Substitutions in a minibinder against ACR

The target was ACR, or possibly one domain of it, with the sequence: MRTWRDGDGTLTVDTKSEAEPGARAREVPLRIAASYRARTKGLLGRDGIEGAMMLTPCGSVHTFRMRFPIDVAYLDRKFRVLAVTTMKPGRLGLPRLRARHVVEAEAGAMERWGVRPGVRLELKAASATAP

The starting design was a 94-residue minibinder: MVKFYFFIVEEEGGKLIVEINVLLPNGSFGLIKVDKKGKIILAAFSKKISKKQKKLIKKMAKDAIKAAKKSKNIKEAKKNVKKVLKKYAKKLEQ

Predicted structure:
């Protein structure tokens, strides 16, 4: 059974379904929040985020005590996007019962990266020291 | 029909938390977290949840953590919490 651990990684957005000549997969720096402490902290205490943060396991998001709006992508077990929403601080998001992972980013980032329902994301942990 | 997604955290030092997401038939929803002492450490609800429904959801969460505490392991805890949630689903359908 695969177990995610806190750390860094890379998010790759699969854009093969787009019919753009010369379109390339977009790679985004990724932070992985897998422990309960990391998932609870999330982006609290920050004024922004570069790249993306994945929370796993996760199926719902709230933005209480956050300082900035975020984009949220809800992913199923196979990392396909179920929904994307933008959340202002101080909100409770609609839970997605099929979601197993959540990816958070700067508001507007998901659109720029082509992250939308049906798209598959590839999430790789960096070649870091595994426990 | 009332739907749930819940999550049980069991970590070193005896930490035990039950986190429950509730989706009601009218599209309203809530998130509630309860610790092993029965304390509600977070309760957040969308706009159209009645006072009666909020009270039921809080009671449900307290019963869910009790069921998790009495369980031998995480697999049994998930099964027992699910039974509690199913019981309250009938009361929450309004």
């Amino acid at each position: 059974m695969r177990t995610w651990r806190d750390g860094d990684g890379t998010l790759t957005v699969d854009t093969k379904s787009e019919a753009e000549p010369g379109a390339r997969a977009r790679e985004v720096p990724l932070r992985i929040a897998a422990s309960y402490r990391a998932r609870t902290k999330g982006l609290l205490g920050r004024d922004g985020i570069e790249g993306a943060m994945m929370l796993t396991p996760c199926g719902s998001v709230h933005t209480f005590r956050m300082r900035f709006p975020i984009d949220v992508a809800y992913l199923d077990r196979k990392f396909r996007v179920l929904a994307v929403t933008t959340m202002k601080p101080g909100r409770l998001g609609l839970p997605r019962l099929r979601a197993r992972h959540v990816v958070e980013a700067e508001a507007g980032a998901m659109e720029r990266w082509g992250v939308r329902p049906g798209v598959r994301l590839e999430l790789k942990a960096a070649s870091a020291t595994a426990p | 029909m009332v739907k749930f997604y819940f999550f049980i955290v069991e970590e070193e030092g005896g930490k035990l938390i039950v986190e429950i997401n509730v989706l009601l038939p009218n599209g309203s929803f809530g998130l509630i977290k309860v610790d092993k002492k029965g304390k509600i450490i977070l309760a957040a609800f969308s706009k159209k949840i009645s006072k009666k429904q909020k009270k039921l959801i809080k009671k449900m969460a307290k019963d869910a953590i009790k069921a998790a505490k009495k369980s031998k392991n995480i697999k049994e805890a998930k099964k027992n919490v699910k039974k509690v949630l199913k019981k309250y689903a009938k009361k929450l359908e309004q």

The site on ACR comprised the helical residues Y36, R39 and T40, the strand residue R100, and loop segments that included P57–S60, H62, F64, L92–P95 and L97. The binder faced it with four strands. Strand 1 ran past target L97, G59, P57 and Y36, strand 2 reached Y36, S60 and P95, strand 3 covered the L92–P95 loop, and strand 4 met F64 and L92.

Every structure and effect described here came from computational prediction, not measurement. Each round tested a substitution in the best design so far, called the reference.

Round 1. L31A was predicted to diminish binding. In the starting design, this strand 3 leucine rested against target L92; with alanine, the model could not place the binder reliably. A methyl group was probably too short to maintain that hydrophobic contact. The starting design remained the reference.

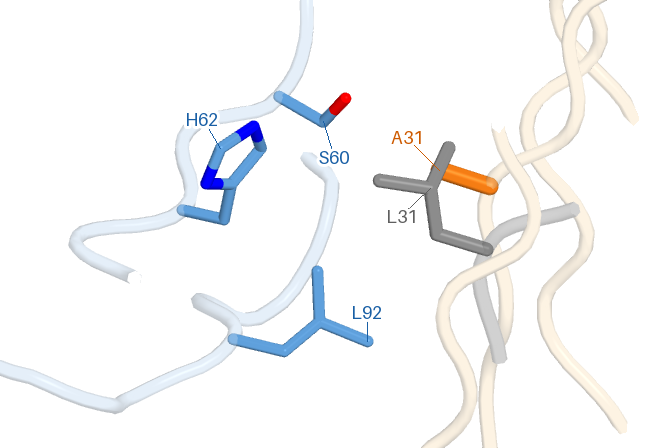
L31A near target S60, H62 and L92, with the old side chain in gray, the new one in orange and target residues in blue, as in all the close-ups. Each close-up shows one of several predicted models, with close polar atoms joined by dashes; only those that persist from model to model count as bonds in the text.

Round 2. S46M was computed to be unfavorable and was dropped. The serine, in a binder loop, only grazed target L92. Methionine offered a longer, nonpolar side chain, but the variant had no dependable binding pose, so the contacts gave no explanation.

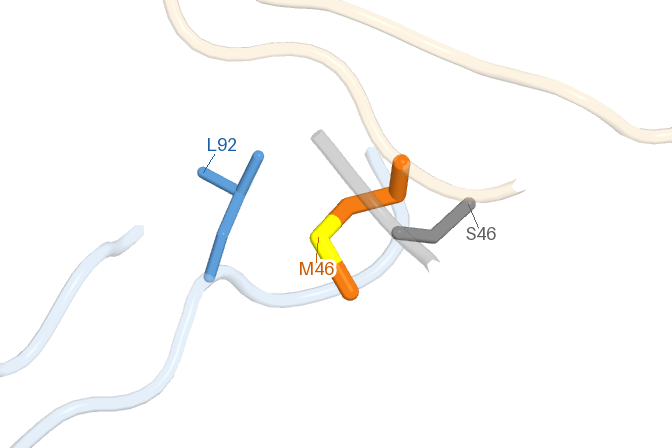
S46M beside target L92.

Round 3. With L31F, the binder was predicted to bind worse. The leucine's contact with target L92 gave way to an uncertain placement of the whole binder. Both a smaller and a larger residue had now fared worse than leucine, suggesting that the starting interface had little tolerance for change here. The reference stayed the same.

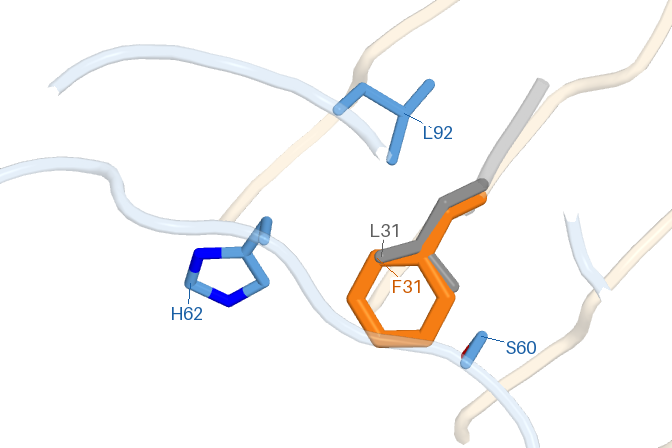
L31F with target S60, H62 and L92.

Round 4. K33H was predicted to boost binding greatly. The strand 3 lysine had made only marginal contact with target H62, whereas the histidine lay against target Y36 and formed a hydrogen bond with it. A compact polar ring can offer a tyrosine both kinds of interaction. Elsewhere, binder E19 gained a salt bridge to target R39, and binder I41 came against Y36. The benefit probably arose from this whole cluster around the target helix. The K33H design became the reference.

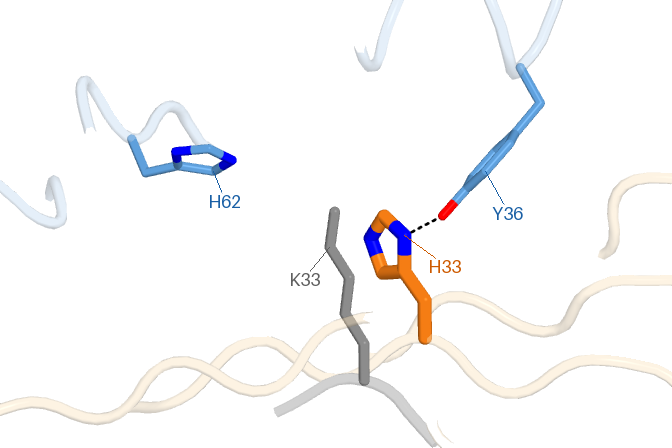
K33H with target Y36 and H62.

Round 5. S46M, now tested with H33 present, left predicted binding essentially unchanged. The methionine made fuller contact with target L92 than the serine had, but the binder shifted. Binder Y5 reached target P95, and binder F6 met P57 and C58. In exchange, binder F7 left P57, binder N21 left P95, and binder E11 lost its hydrogen bond to the Y36 backbone. Gains and losses appeared to cancel, and S46 was retained.

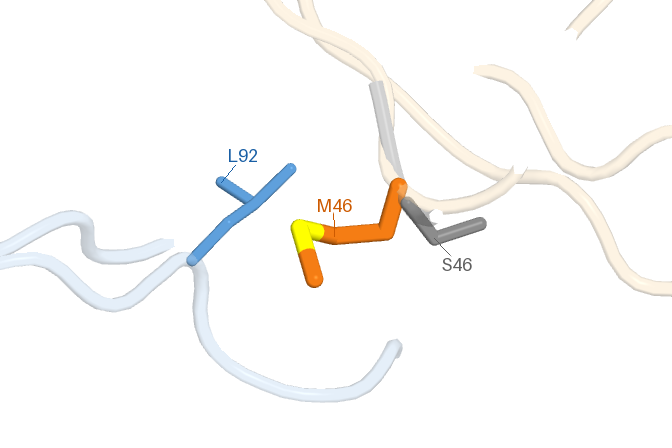
S46M and target L92 in the H33 background.

Round 6. Computed binding went down sharply with E19D. The strand 2 glutamate had both lain against target Y36 and paired with target R39. Aspartate, shorter by one methylene group, kept the salt bridge but lost the tyrosine contact. Charge alone therefore seemed insufficient, and the glutamate stayed.

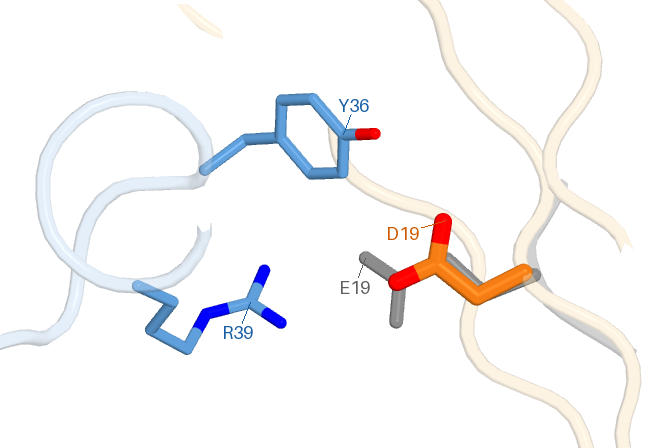
E19D with target Y36 and R39.

Round 7. L31F, applied to the H33 reference, was computed to be favorable. In this background the leucine only brushed target S60 and H62. The larger phenylalanine ring reached both H62 and L92, plausibly filling space that leucine left open, although binder N21 lost contact with target P95. The contrast with round 3 showed that the effect depended on K33H, perhaps because that substitution had settled the binder in a position with room for the ring. K33H+L31F became the reference.

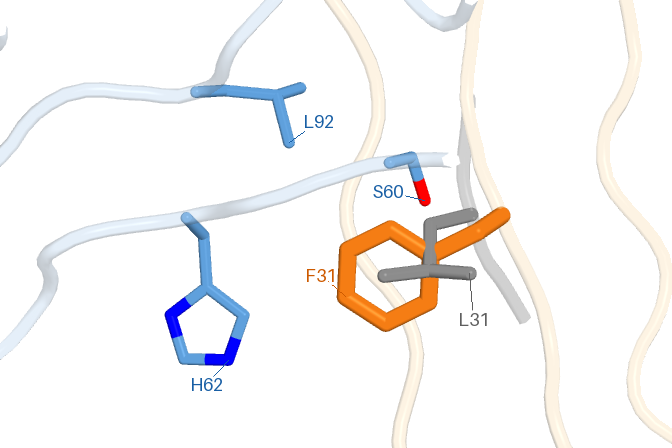
L31F with target S60, H62 and L92 in the H33 background.

Round 8. Predicted binding was reduced by Y5L. The strand 1 tyrosine had hydrogen-bonded to the backbone of target G59 and S60 while touching G59 and L97. Leucine, which has no polar side-chain group, met target P95 instead, and the binder moved. Binder F6 gained contact with target G59, binder I8 with P57, and binder E10 formed a salt bridge with R39. However, binder K3 left L97, and binder F7 left P57 and C58. The new arrangement apparently did not make up for the old one, and it was not kept.

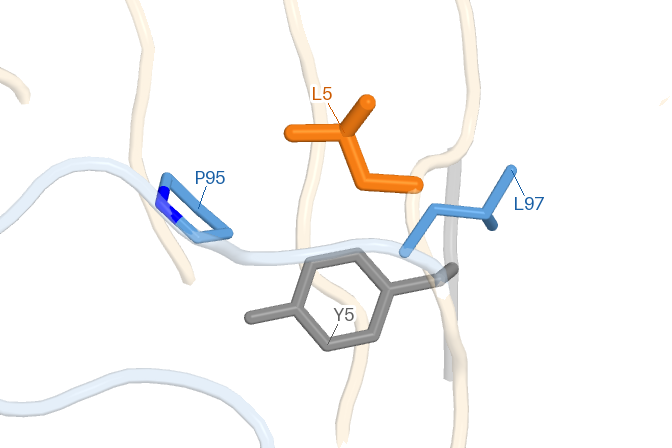
Y5L with target P95 and L97, with the old binder superimposed on the new pose.

Round 9. F29M was predicted to diminish binding substantially and was discarded. The strand 3 phenylalanine lay across target L92, G93, L94 and P95, and methionine touched the same residues, so the contact pattern did not explain the loss. One possibility was that a flat, rigid ring fitted this loop more closely than a flexible chain.

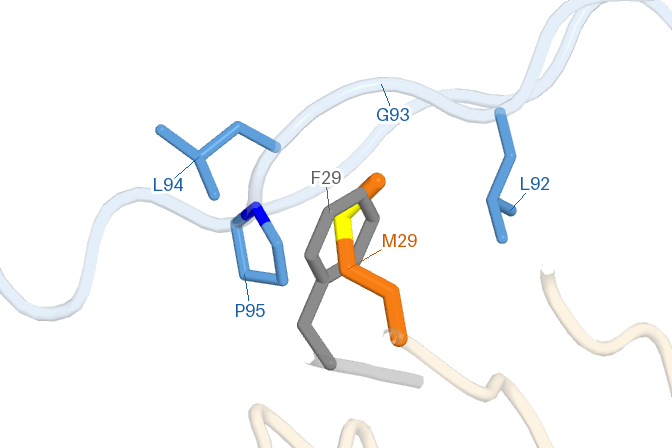
F29M against target L92, G93, L94 and P95.

Round 10. The E19R variant was predicted to bind much worse. The glutamate's contacts with target Y36 and R39 were replaced by a complex with no well-defined pose. Reversing the charge would put a binder arginine beside the target's R39, so repulsion in place of a salt bridge was a likely cause. E19 was retained.

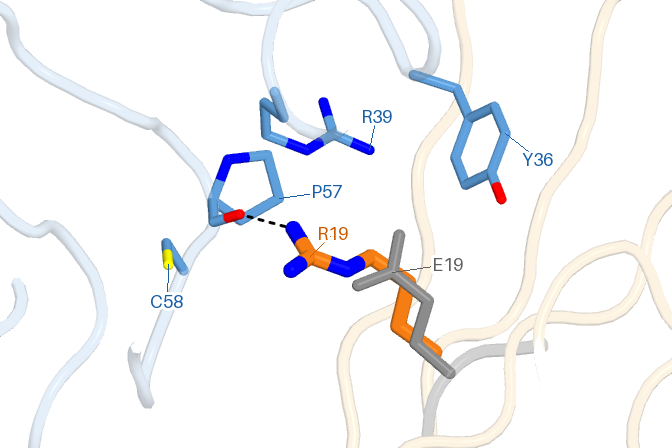
E19R with target Y36, R39, P57 and C58.

Round 11. F29I was computed to be strongly unfavorable. Without the phenylalanine over the target's L92–P95 loop, no reliable complex was predicted. Isoleucine is hydrophobic and generally suits strands, but its short, branched shape probably could not cover the same surface. The reference was unchanged.

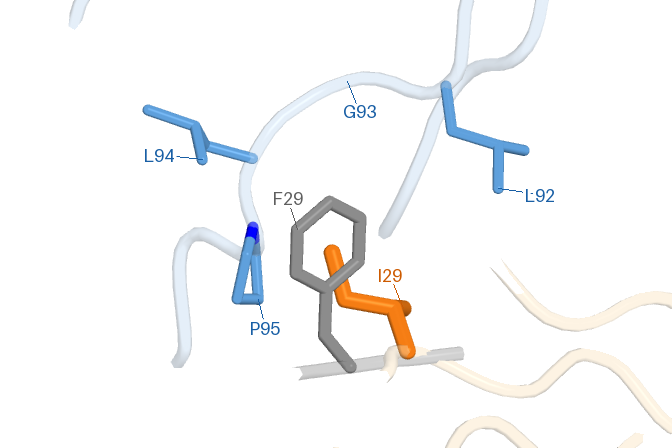
F29I near target L92, G93, L94 and P95.

Round 12. With F29W, computed binding also went down steeply. Tryptophan preserved an aromatic side chain facing the target's L92–P95 loop, yet the binder's position became uncertain. Its double ring may have been too bulky. Together, the methionine, isoleucine and tryptophan results suggested a need for the particular size and shape of phenylalanine, which was kept.

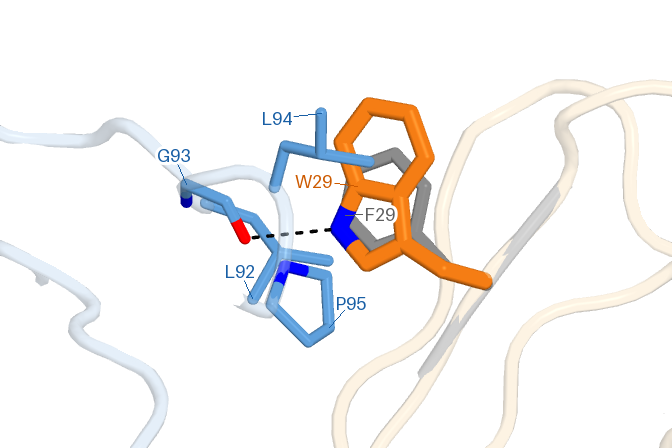
F29W near target L92, G93, L94 and P95.

Round 13. Predicted binding was improved by Y5D. Aspartate gave up the tyrosine's hydrogen bonds to the backbone of target G59 and S60, but stayed against L97 and formed a salt bridge with target R100. Binder N21 also regained contact with target P95. Compared with leucine in round 8, aspartate seemed to compensate for the lost hydrogen bonds by pairing with a nearby positive charge. K33H+L31F+Y5D became the reference.

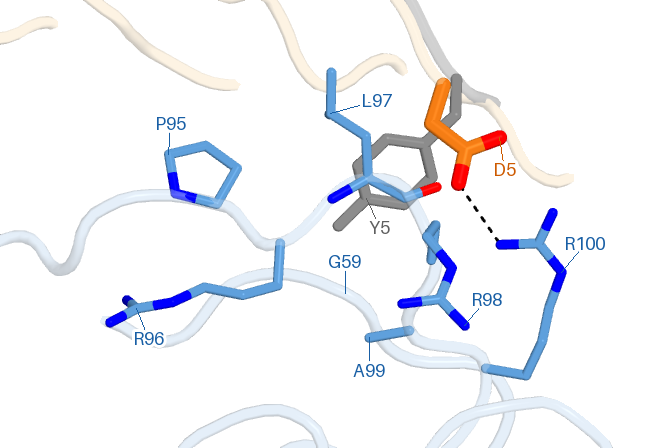
Y5D with target G59 and the segment from P95 to R100.

Round 14. E19D, tested in the new reference, was again predicted to diminish binding greatly. As in round 6, the salt bridge to target R39 survived while position 19 lost contact with target Y36. Binder E11 moved against Y36, but this did not offset the loss. The repeated result supported a role for glutamate's length as well as its charge, and E19 remained.

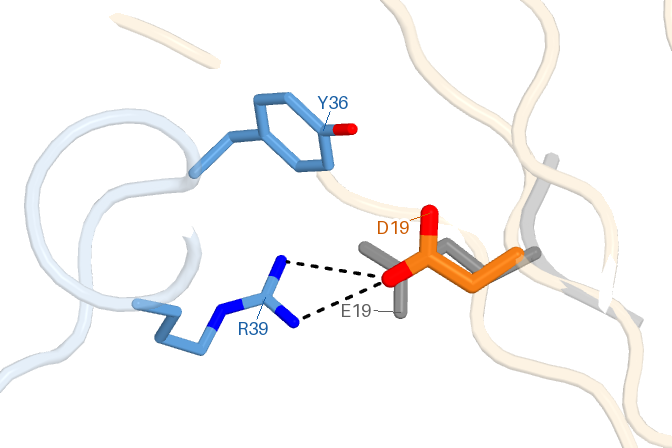
E19D with target Y36 and R39 in the design carrying D5.

Round 15. F45L made no appreciable difference to predicted binding. Phenylalanine and leucine at this strand 4 position both merely skimmed target L92, and binder E11 lost a contact with target S35. The position appeared to contribute little to the interface, and F45 was left in place.

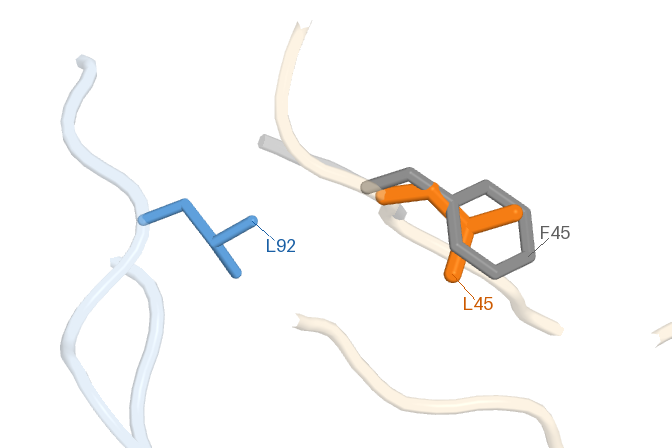
F45L beside target L92.

Round 16. F4K was computed to be highly unfavorable. The strand 1 phenylalanine had only slight contact with target L97, and lysine had no persistent target contact. The larger changes lay along the rest of the strand: binder D5 left target L97 and binder F7 left P57 and C58, while binder F6 met P95 and L97 and binder I8 met P57. F4 may have helped hold strand 1 in position from within the binder, a role poorly suited to a charged residue. The substitution was rejected.

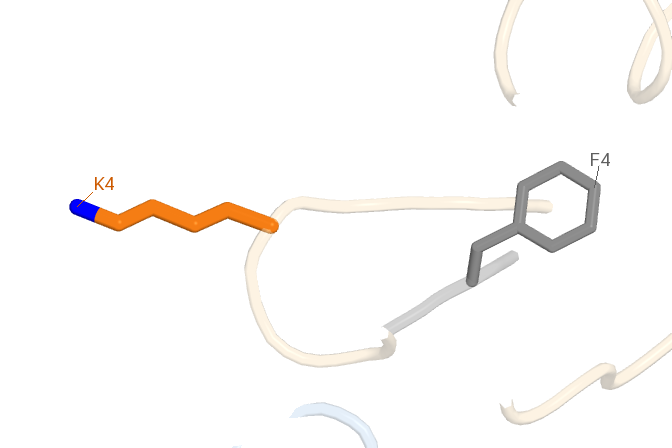
F4K, with the old binder superimposed on the new pose and no target residue close enough to be drawn.

The best design overall was the reference from round 13, K33H+L31F+Y5D. It was predicted to bind much better than the starting design, and its interface was modelled with confidence. Its sequence was: MVKFDFFIVEEEGGKLIVEINVLLPNGSFGFIHVDKKGKIILAAFSKKISKKQKKLIKKMAKDAIKAAKKSKNIKEAKKNVKKVLKKYAKKLEQ

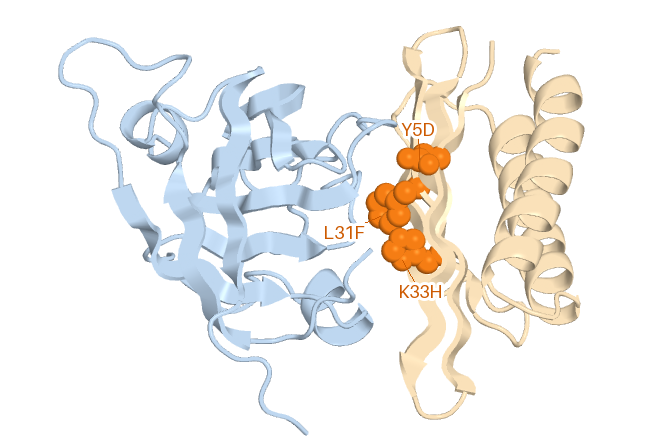
The final complex, with the target in pale blue, the binder in pale orange and the side chains that differ from the start as orange spheres.

For this target, the predictions favored a binder that surrounded Y36 and paired with R39. Binder H33 supplied a hydrogen-bonding ring, and E19 supplied an acid long enough to touch both target residues. Binder I17 and I41 added nonpolar contact with Y36, and E11 bonded to its backbone.

At the target's loops, the predictions favored phenylalanine at binder position 29, over L92–P95, and at position 31, against H62 and L92, the latter only with H33 present. Along strand 1 they favored aspartate at position 5, paired with target R100, with binder F7 lying over P57–G59 and K3 against L97. Binder N21 added a hydrogen bond to target S60.

The predictions argued against shortening E19 or reversing its charge, replacing F29 with methionine, isoleucine or tryptophan, and introducing leucine at position 5 or lysine at position 4. Alanine at position 31 was disfavored in the starting design, and the substitutions tested at positions 45 and 46 brought no predicted gain.